Redesigning an antibody against a Trp operon repressor homolog

The target is a bacterial Trp operon repressor homolog: MKPHWHKFLSLCLKAKNQTELSQLLDCFLTIEEKNDIADRYTIIQELLKEKLTQRDIALKYHVSIAKITRGSNALKSLSDNTIQFLKKNMVS

The starting antibody Fv, numbered sequentially along each chain: VH: QVQLQQSGAELMKPGASVKISCKATGYTFTSYGIAWVKQRPGHGLEWIGEIFISSGRTNYNEKFKGKATFTADTSSNTAYMQLSSLTSEDSAVYYCARLSRHQNAMAYWGQGTTLTVSS VL: DIQMTQTTSSLSASLGDRVTISCRASQDIEKILNWYQQKPDGTVKLLIYYANKLHSGVPSRFSGSGSGTDYSLTISNLEQEDIATYFCQQAATLRPTFGGGTKLEIK

A model of the two together, with the target as the first chain:
């Protein structure tokens, strides 16, 4: 992992609220990159719910199958603790 | 033990409509999608579309919009495809297949239904 | 639409041979590629999903490889029951497409 990744994370933690974090991320993310992150959030949320099939999620939200597959693979690489954190905060 | 049993061969006249059934056993019918595939000699396999049973969402290949209509009956665990305004171009073997939930694949297939449209 | 091309339409091989069947996509499909076997009686089975993952119950002599636009199915130690037509399929879009198929015959 490139060393400035940790510096970026540390910078994000200095934001005091959502408005400050959003303004900070405007410097690092294009509109397209933000949309991809928002799509990823929706995909991860639906995958954690375990209700809809992957193709049904893609159809419901008009996202590509490739994005669904990438989201599913990302979840498989996470620790159980991280999965429980995501379920608690994204699915309730 | 997953099985998809399709209805028998059909002989139809041009202009008619036909409804092919796909009865599912050995799994929870509402938890999966069903895809439909056409195979004509010399034309390989053609994806017609899919239905997701729980949500009711359908997704049709543009070529088959207006030609094919998917429905499902959860009380009998049966998916249906209706083909309207039949022509000789519709003569083919038609398959239903159960879609996987996570693997983006047609994991289990029916035995096929032969449709012959002749004048 | 993404076109899937299997340039070899038929193939003959001997029992015990290693056979490789090729499949090319018209654009990058990110390994979202499946392989199906259709027996002469019309029976269709999934062999491989996600380019190289073996479906449950499929003999280990079947394997898949590839990435990007170029994919292949390999059958090692060919058996009589492997007489079939093999189809690749991309499912990277909401409109999956199949290759034209490769018919395998045993000499």
């Amino acid at each position: 992992m490139k060393p400035h990744w940790h510096k970026f994370l540390s910078l994000c933690l200095k934001a005091k609220n959502q408005t400050e974090l959003s303004q900070l991320l405007d410097c690092f993310l294009t509109i397209e990159e933000k949309n991809d992150i928002a799509d990823r959030y929706t995909i991860i949320q639906e995958l954690l719910k375990e209700k809809l099939t992957q193709r049904d999620i893609a159809l419901k939200y008009h996202v590509s199958i490739a994005k669904i597959t990438r989201g599913s693979n990302a979840l498989k690489s996470l620790s159980d603790n991280t999965i429980q954190f995501l379920k608690k905060n994204m699915v309730s | 033990q997953v099985q998809l049993q399709q209805s028998g061969a059909e002989l139809m006249k041009p202009g008619a409509s036909v409804k092919i059934s796909c009865k599912a056993t050995g799994y929870t019918f509402t938890s999966y999608g069903i895809a439909w595939v056409k195979q004509r000699p010399g034309h390989g396999l053609e994806w017609i579309g899919e239905i997701f049973i729980s949500s009711g969402r359908t997704n049709y290949n543009e070529k088959f919009k207006g030609k094919a209509t998917f429905t499902a009956d959860t009380s009998s665990n049966t998916a249906y495809m209706q083909l309207s305004s039949l022509t000789s171009e519709d003569s083919a073997v038609y398959y239903c297949a159960r879609l996987s939930r996570h693997q983006n694949a047609m994991a289990y297939w029916g035995q096929g239904t032969t449709l012959t449209v002749s004048s | 639409d993404i076109q899937m091309t299997q340039t070899t339409s038929s193939l003959s091989a001997s029992l015990g041979d290693r056979v490789t069947i090729s499949c090319r996509a018209s654009q990058d499909i990110e390994k979202i590629l499946n392989w199906y076997q259709q027996k002469p009686d019309g029976t269709v089975k999934l062999l491989i999903y996600y380019a190289n993952k073996l479906h449950s119950g499929v003999p280990s002599r079947f394997s898949g490889s590839g990435s990007g636009t170029d994919y292949s199915l390999t059958i090692s130690n060919l058996e009589q029951e492997d007489i079939a037509t093999y189809f690749c399929q991309q499912a990277a879009t909401l409109r999956p497409t199949f290759g034209g198929g490769t018919k395998l015959e045993i000499k």

Nothing was measured in a lab; every structure and effect on binding is a model's prediction.

The first design combined light-chain A92E and L94V, and was predicted to bind worse than the starting antibody. L94, in CDR-L3, had packed against the target's A58, L59 and I65. The shorter valine kept the backbone hydrogen bond to target R55 but packed only on L59, while E92 merely grazed the target. Reduced hydrophobic contact is a plausible cause, though the two effects could not be separated. Neither substitution was kept.

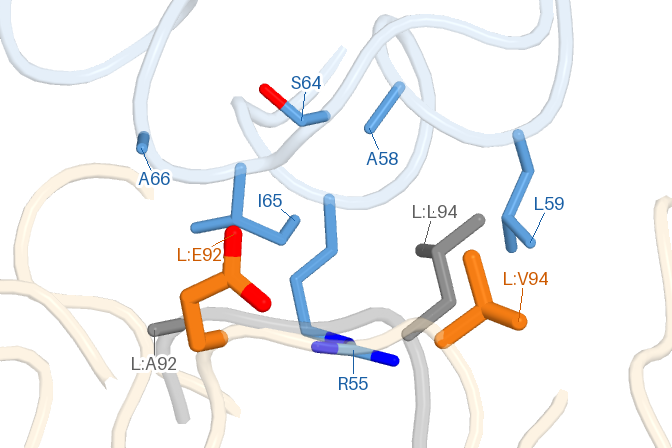
Light-chain A92E and L94V near target R55, A58, L59, S64, I65 and A66, with old side chains in gray, new ones in orange and target residues in blue. These views use one predicted model apiece and draw its polar contacts as dashes; the text goes by what most predictions agree on, which may be fewer bonds.

Introducing heavy-chain R57M with light-chain L94W was predicted to lower binding sharply. R57, in CDR-H2, had formed a salt bridge with target D56 and lain against L59 and K60. Methionine has no charge to offer, and tryptophan is much bulkier than leucine, but the complex could not be modelled reliably enough to show which mattered. The starting antibody remained the working design.

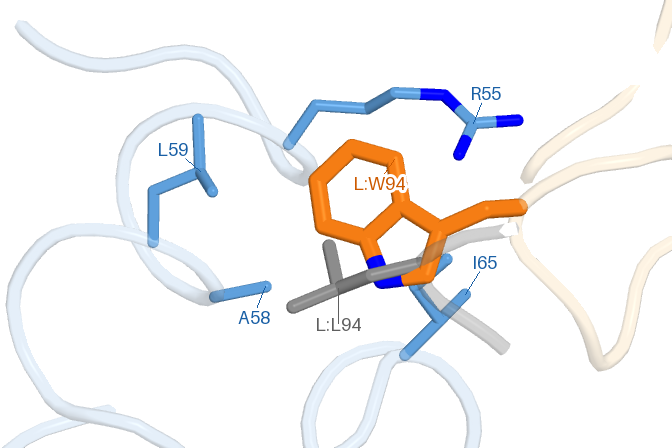
Light-chain L94W beside target R55, A58, L59 and I65.

The light-chain L94M variant was expected to keep about the same affinity. Methionine packed on target R55, L59 and I65, giving up the A58 contact and the backbone hydrogen bond to R55. Elsewhere, heavy-chain R101 gained a hydrogen bond to the backbone of target E50. A flexible hydrophobic side chain of similar size seemed an adequate stand-in, but leucine stayed.

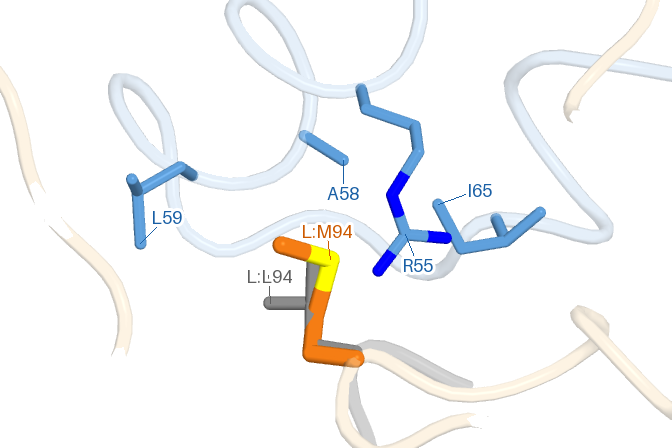
Light-chain L94M with target R55, A58, L59 and I65.

Heavy-chain S54Y strengthened the predicted association with the target. The small serine in CDR-H2 had made no steady contact, whereas tyrosine reached K51 and L52 in a target loop. An aromatic ring suits both a leucine and the hydrocarbon stem of a lysine. Heavy-chain R101 also gained hydrogen bonds to the backbone of target E50 and L52, so the benefit may have spread along that loop. This became the working design.

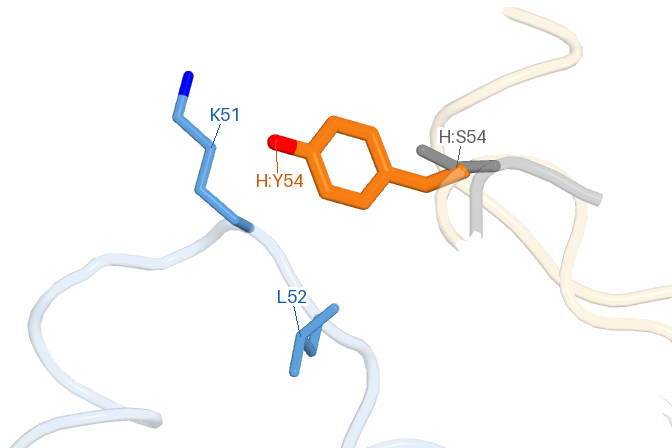
Heavy-chain S54Y next to target K51 and L52.

Relative to that design, heavy-chain N104V was expected to bind worse. The CDR-H3 asparagine had both packed on target R55 and hydrogen-bonded to it. Valine still packed there and also reached target I65, but its side chain cannot hydrogen-bond, and heavy-chain R101 lost its bond to the target's L52 backbone. The extra hydrophobic contact apparently did not repay the polar losses, and N104 was retained.

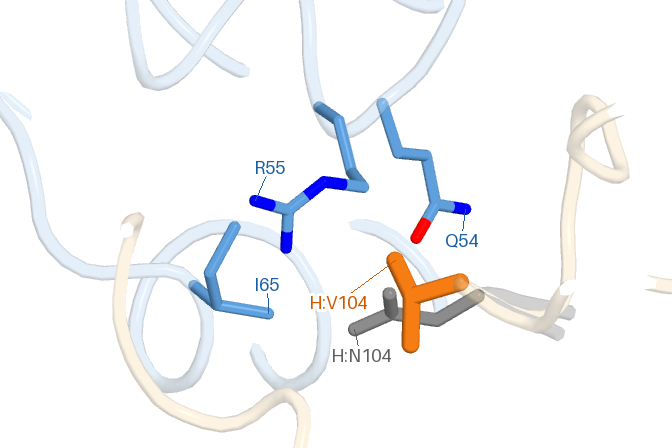
Heavy-chain N104V near target Q54, R55 and I65.

Introducing heavy-chain G33Q left modelled binding about where it was. The CDR-H1 glycine had hardly reached target T53, while glutamine packed against it and formed a hydrogen bond. However, heavy-chain R101 and H102 lost their backbone hydrogen bonds to target Q54, and heavy-chain N59 came away from target L59. The gains and losses may have cancelled, and the substitution was not adopted.

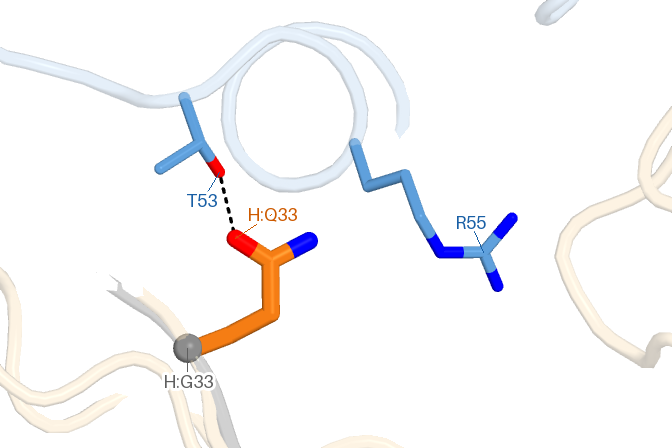
Heavy-chain G33Q with target T53 and R55.

The variant carrying heavy-chain R101T and light-chain T93D was predicted to lose a great deal of affinity. R101, in CDR-H3, had hydrogen-bonded to the backbone of target E50, K51 and L52. Threonine lost those bonds, keeping only the T53 packing and the backbone bond to Q54. Light-chain D93 preserved its backbone bond to target R55, but light-chain L94 lost its own, and heavy-chain H102 let go of target Q54. Either substitution could have contributed, and both were dropped.

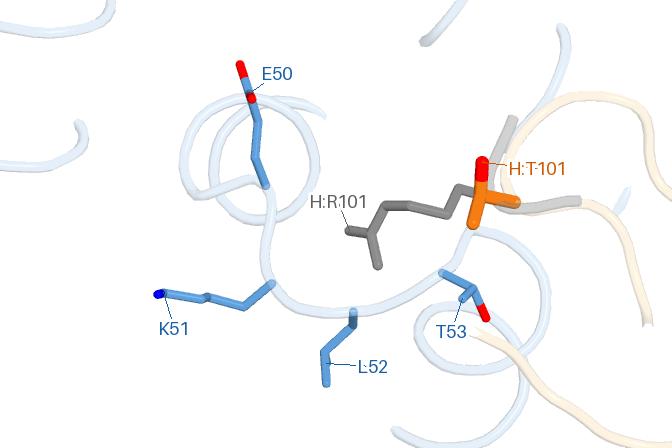
Heavy-chain R101T beside target E50, K51, L52 and T53.

Light-chain L94F greatly weakened the computed association. Phenylalanine packed on target A58, L59 and I65 but lacked leucine's backbone hydrogen bond to R55. Light-chain P96 also left target R55, and heavy-chain R101 lost its bond to target L52. Methionine had shed the same R55 hydrogen bond without apparent cost, so a likelier explanation is that the rigid ring disturbed the surrounding fit. Leucine stayed again.

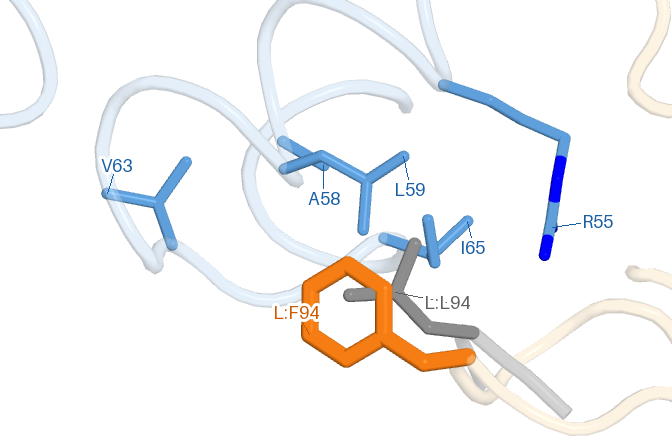
Light-chain L94F among target R55, A58, L59, V63 and I65.

With heavy-chain F52N and H102F together, the antibody was predicted to bind far worse. F52, in CDR-H2, had lain across R55, D56 and L59 on a target helix, and H102 had made a backbone hydrogen bond to target Q54. Asparagine offers little of that broad nonpolar surface, but no trustworthy arrangement of the complex emerged to test the idea. The working design was unchanged.

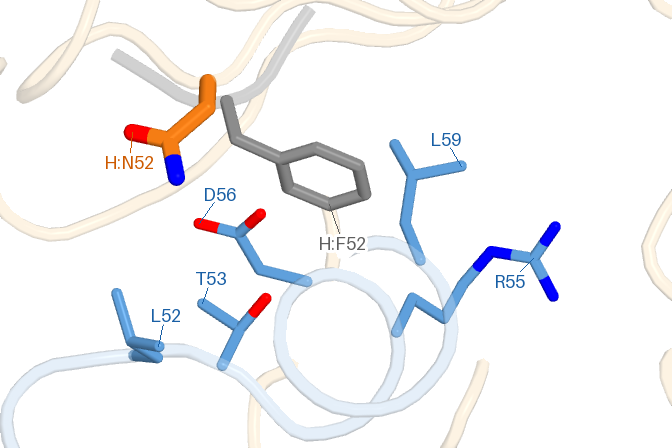
Heavy-chain F52N, laid onto the earlier design's pose, with target L52, T53, R55, D56 and L59.

Introducing heavy-chain R101S alone was expected to lower binding. Like threonine, serine kept the packing on target T53 and the backbone bond to Q54 but lost the bonds to E50, K51 and L52. With no second substitution involved, this suggested that arginine's long reach and ability to donate hydrogen bonds to backbone carbonyls mattered. R101 was kept.

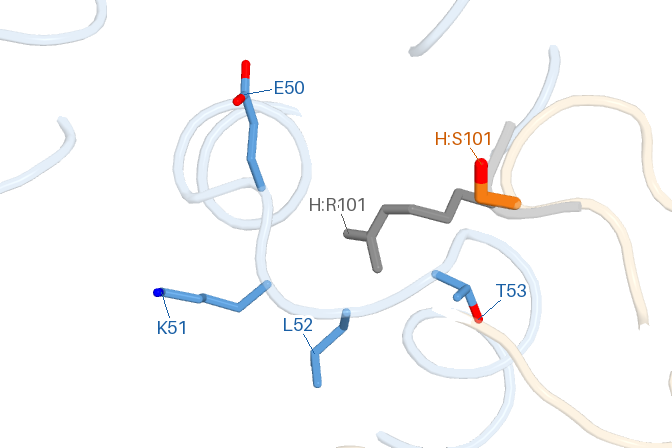
Heavy-chain R101S beside target E50, K51, L52 and T53.

The heavy-chain R57I variant lost predicted affinity. Isoleucine still packed on target L59 and K60 and removed the positive charge close to that lysine, but it gave up the salt bridge to D56. Heavy-chain E50 gained some packing on target R55. A branched hydrophobic side chain may have been a poor neighbor for the charged D56 and K60, and it was not carried forward.

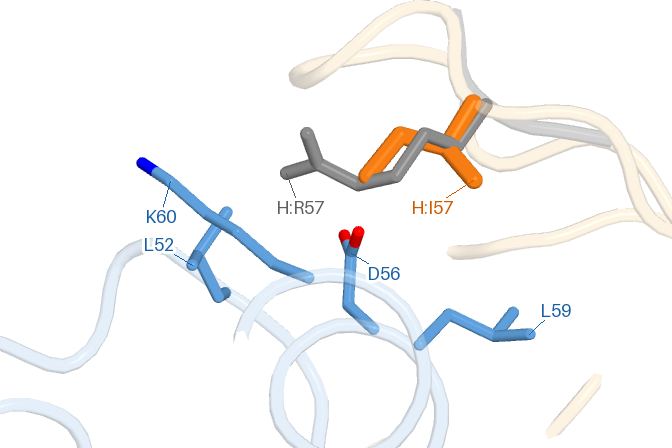
Heavy-chain R57I near target L52, D56, L59 and K60.

Heavy-chain H102N with light-chain E30I strengthened the modelled association. N102 packed against target Q54 in place of the earlier backbone hydrogen bond, and I30, in CDR-L1, traded a salt bridge with target R70 for hydrophobic packing on A66. In the light chain, I32 lost contact with target I65, Y50 its packing on T69, and L94 its bond to R55. These contacts did not readily explain the gain, and neither substitution could be credited alone. Both entered the working design.

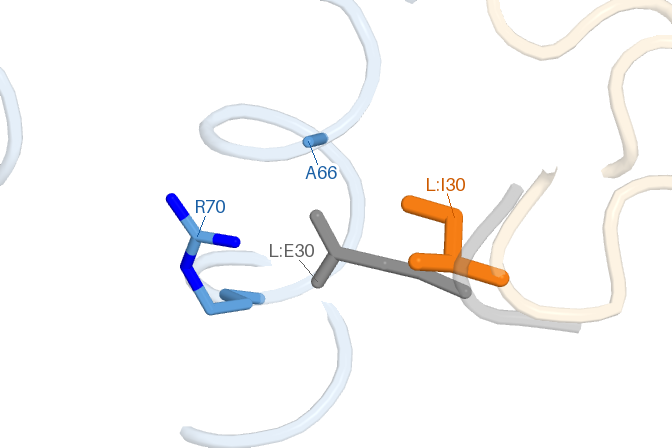
Light-chain E30I with target A66 and R70.

Against this new reference, heavy-chain F52Y with light-chain T93Y was expected to bind far worse. The first added a hydroxyl to the ring resting on target R55, D56 and L59. The second put a large ring on a residue whose backbone had bonded to target R55. Crowding was possible at either site, but the model could not place the antibody with any certainty. Neither was kept.

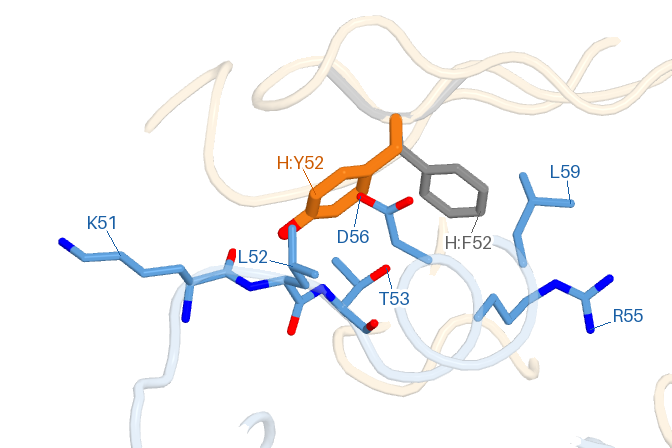
Heavy-chain F52Y, laid onto the earlier design's pose, with target K51, L52, T53, R55, D56 and L59.

Introducing heavy-chain L99E and A105G was predicted to raise binding. Neither CDR-H3 position had touched the target steadily, and G105 still did not, but E99 formed a salt bridge with target R55. Light-chain L94 regained its backbone bond to R55 and light-chain P96 its packing there, while heavy-chain N104 lost its R55 contacts and R101 its packing on target T53. A carboxylate is a natural partner for arginine, though glycine may also have helped by letting the loop adjust. The pair was carried forward.

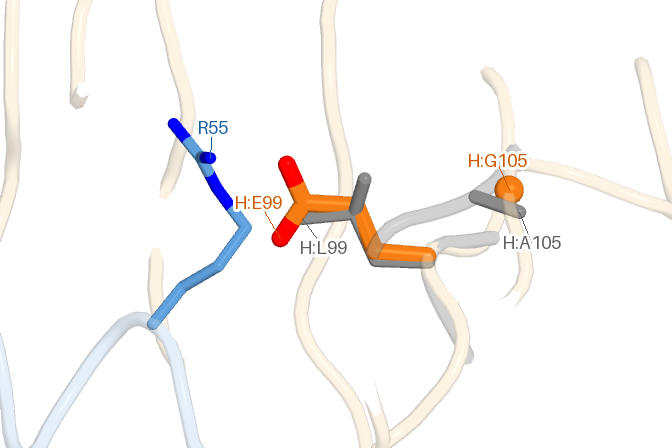
Heavy-chain L99E and A105G with target R55.

The heavy-chain R57S variant was expected to retain roughly the working design's affinity. Serine only brushed target D56 and L59, giving up the salt bridge and the packing but also removing the like charge near K60. The bridge thus seemed dispensable, at least in this background, and isoleucine's earlier cost may have reflected its shape or hydrophobicity. Arginine stayed.

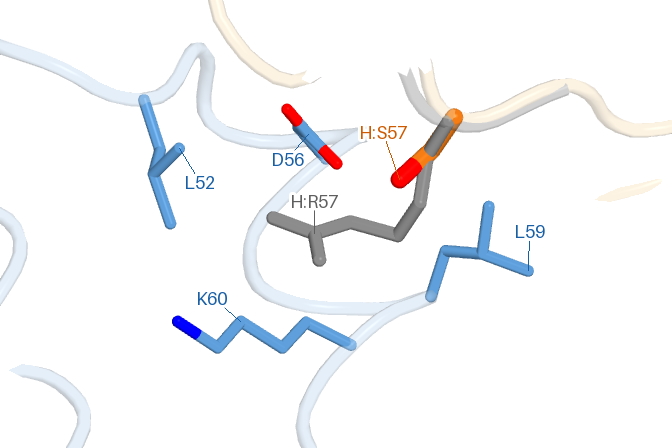
Heavy-chain R57S near target L52, D56, L59 and K60.

Heavy-chain F52W greatly weakened the predicted association. Phenylalanine had covered target R55, D56 and L59, and with tryptophan no dependable model of the complex was found. As a lone substitution, it showed that this position was sensitive even to another aromatic residue, perhaps because the larger ring did not fit. It was discarded.

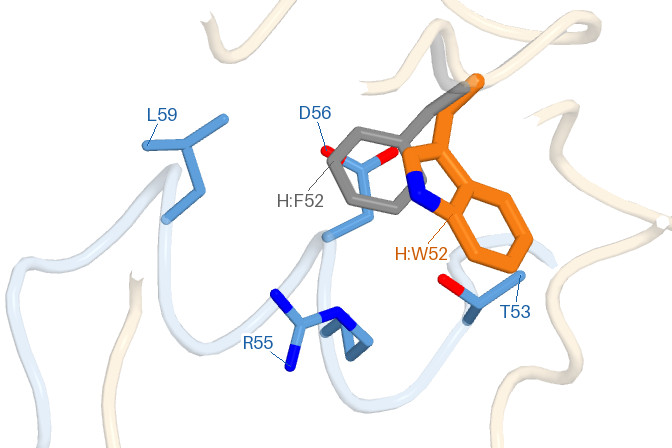
Heavy-chain F52W, laid onto the earlier design's pose, with target T53, R55, D56 and L59.

The best design overall carried heavy-chain S54Y, L99E, H102N and A105G with light-chain E30I. It was predicted to bind far better than the starting antibody, and its interface was modelled with confidence.

Its sequence: VH: QVQLQQSGAELMKPGASVKISCKATGYTFTSYGIAWVKQRPGHGLEWIGEIFIYSGRTNYNEKFKGKATFTADTSSNTAYMQLSSLTSEDSAVYYCARESRNQNGMAYWGQGTTLTVSS VL: DIQMTQTTSSLSASLGDRVTISCRASQDIIKILNWYQQKPDGTVKLLIYYANKLHSGVPSRFSGSGSGTDYSLTISNLEQEDIATYFCQQAATLRPTFGGGTKLEIK

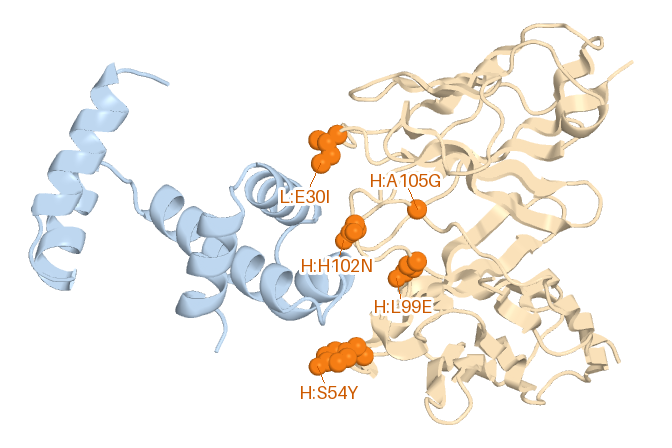
The final complex, with the target in pale blue, the antibody in pale orange and side chains that differ from the start as orange spheres.

The predictions favor a binder built around target R55, with acidic side chains at heavy-chain 50 and 99, backbone hydrogen bonds from light-chain 93 and 94, and packing from light-chain P96. Along the same target helix, they favor phenylalanine at heavy-chain 52, a hydrogen bond from heavy-chain S55 to D56, and leucine or methionine at light-chain 94 against L59. The adjoining target loop appears to want tyrosine at heavy-chain 54 over K51 and L52, and arginine at heavy-chain 101 to reach its backbone. Asparagine at heavy-chain 102, facing target Q54, and isoleucine at light-chain 30, against target A66, were favored as a pair, as were heavy-chain E99 and G105.

The predictions argue against aromatic rings at light-chain 94, short side chains at heavy-chain 101 and valine at heavy-chain 104. Every design that replaced heavy-chain F52 was predicted to fare much worse, although only tryptophan was tried alone. At heavy-chain 57, arginine or a small polar serine appears preferable to a hydrophobic residue.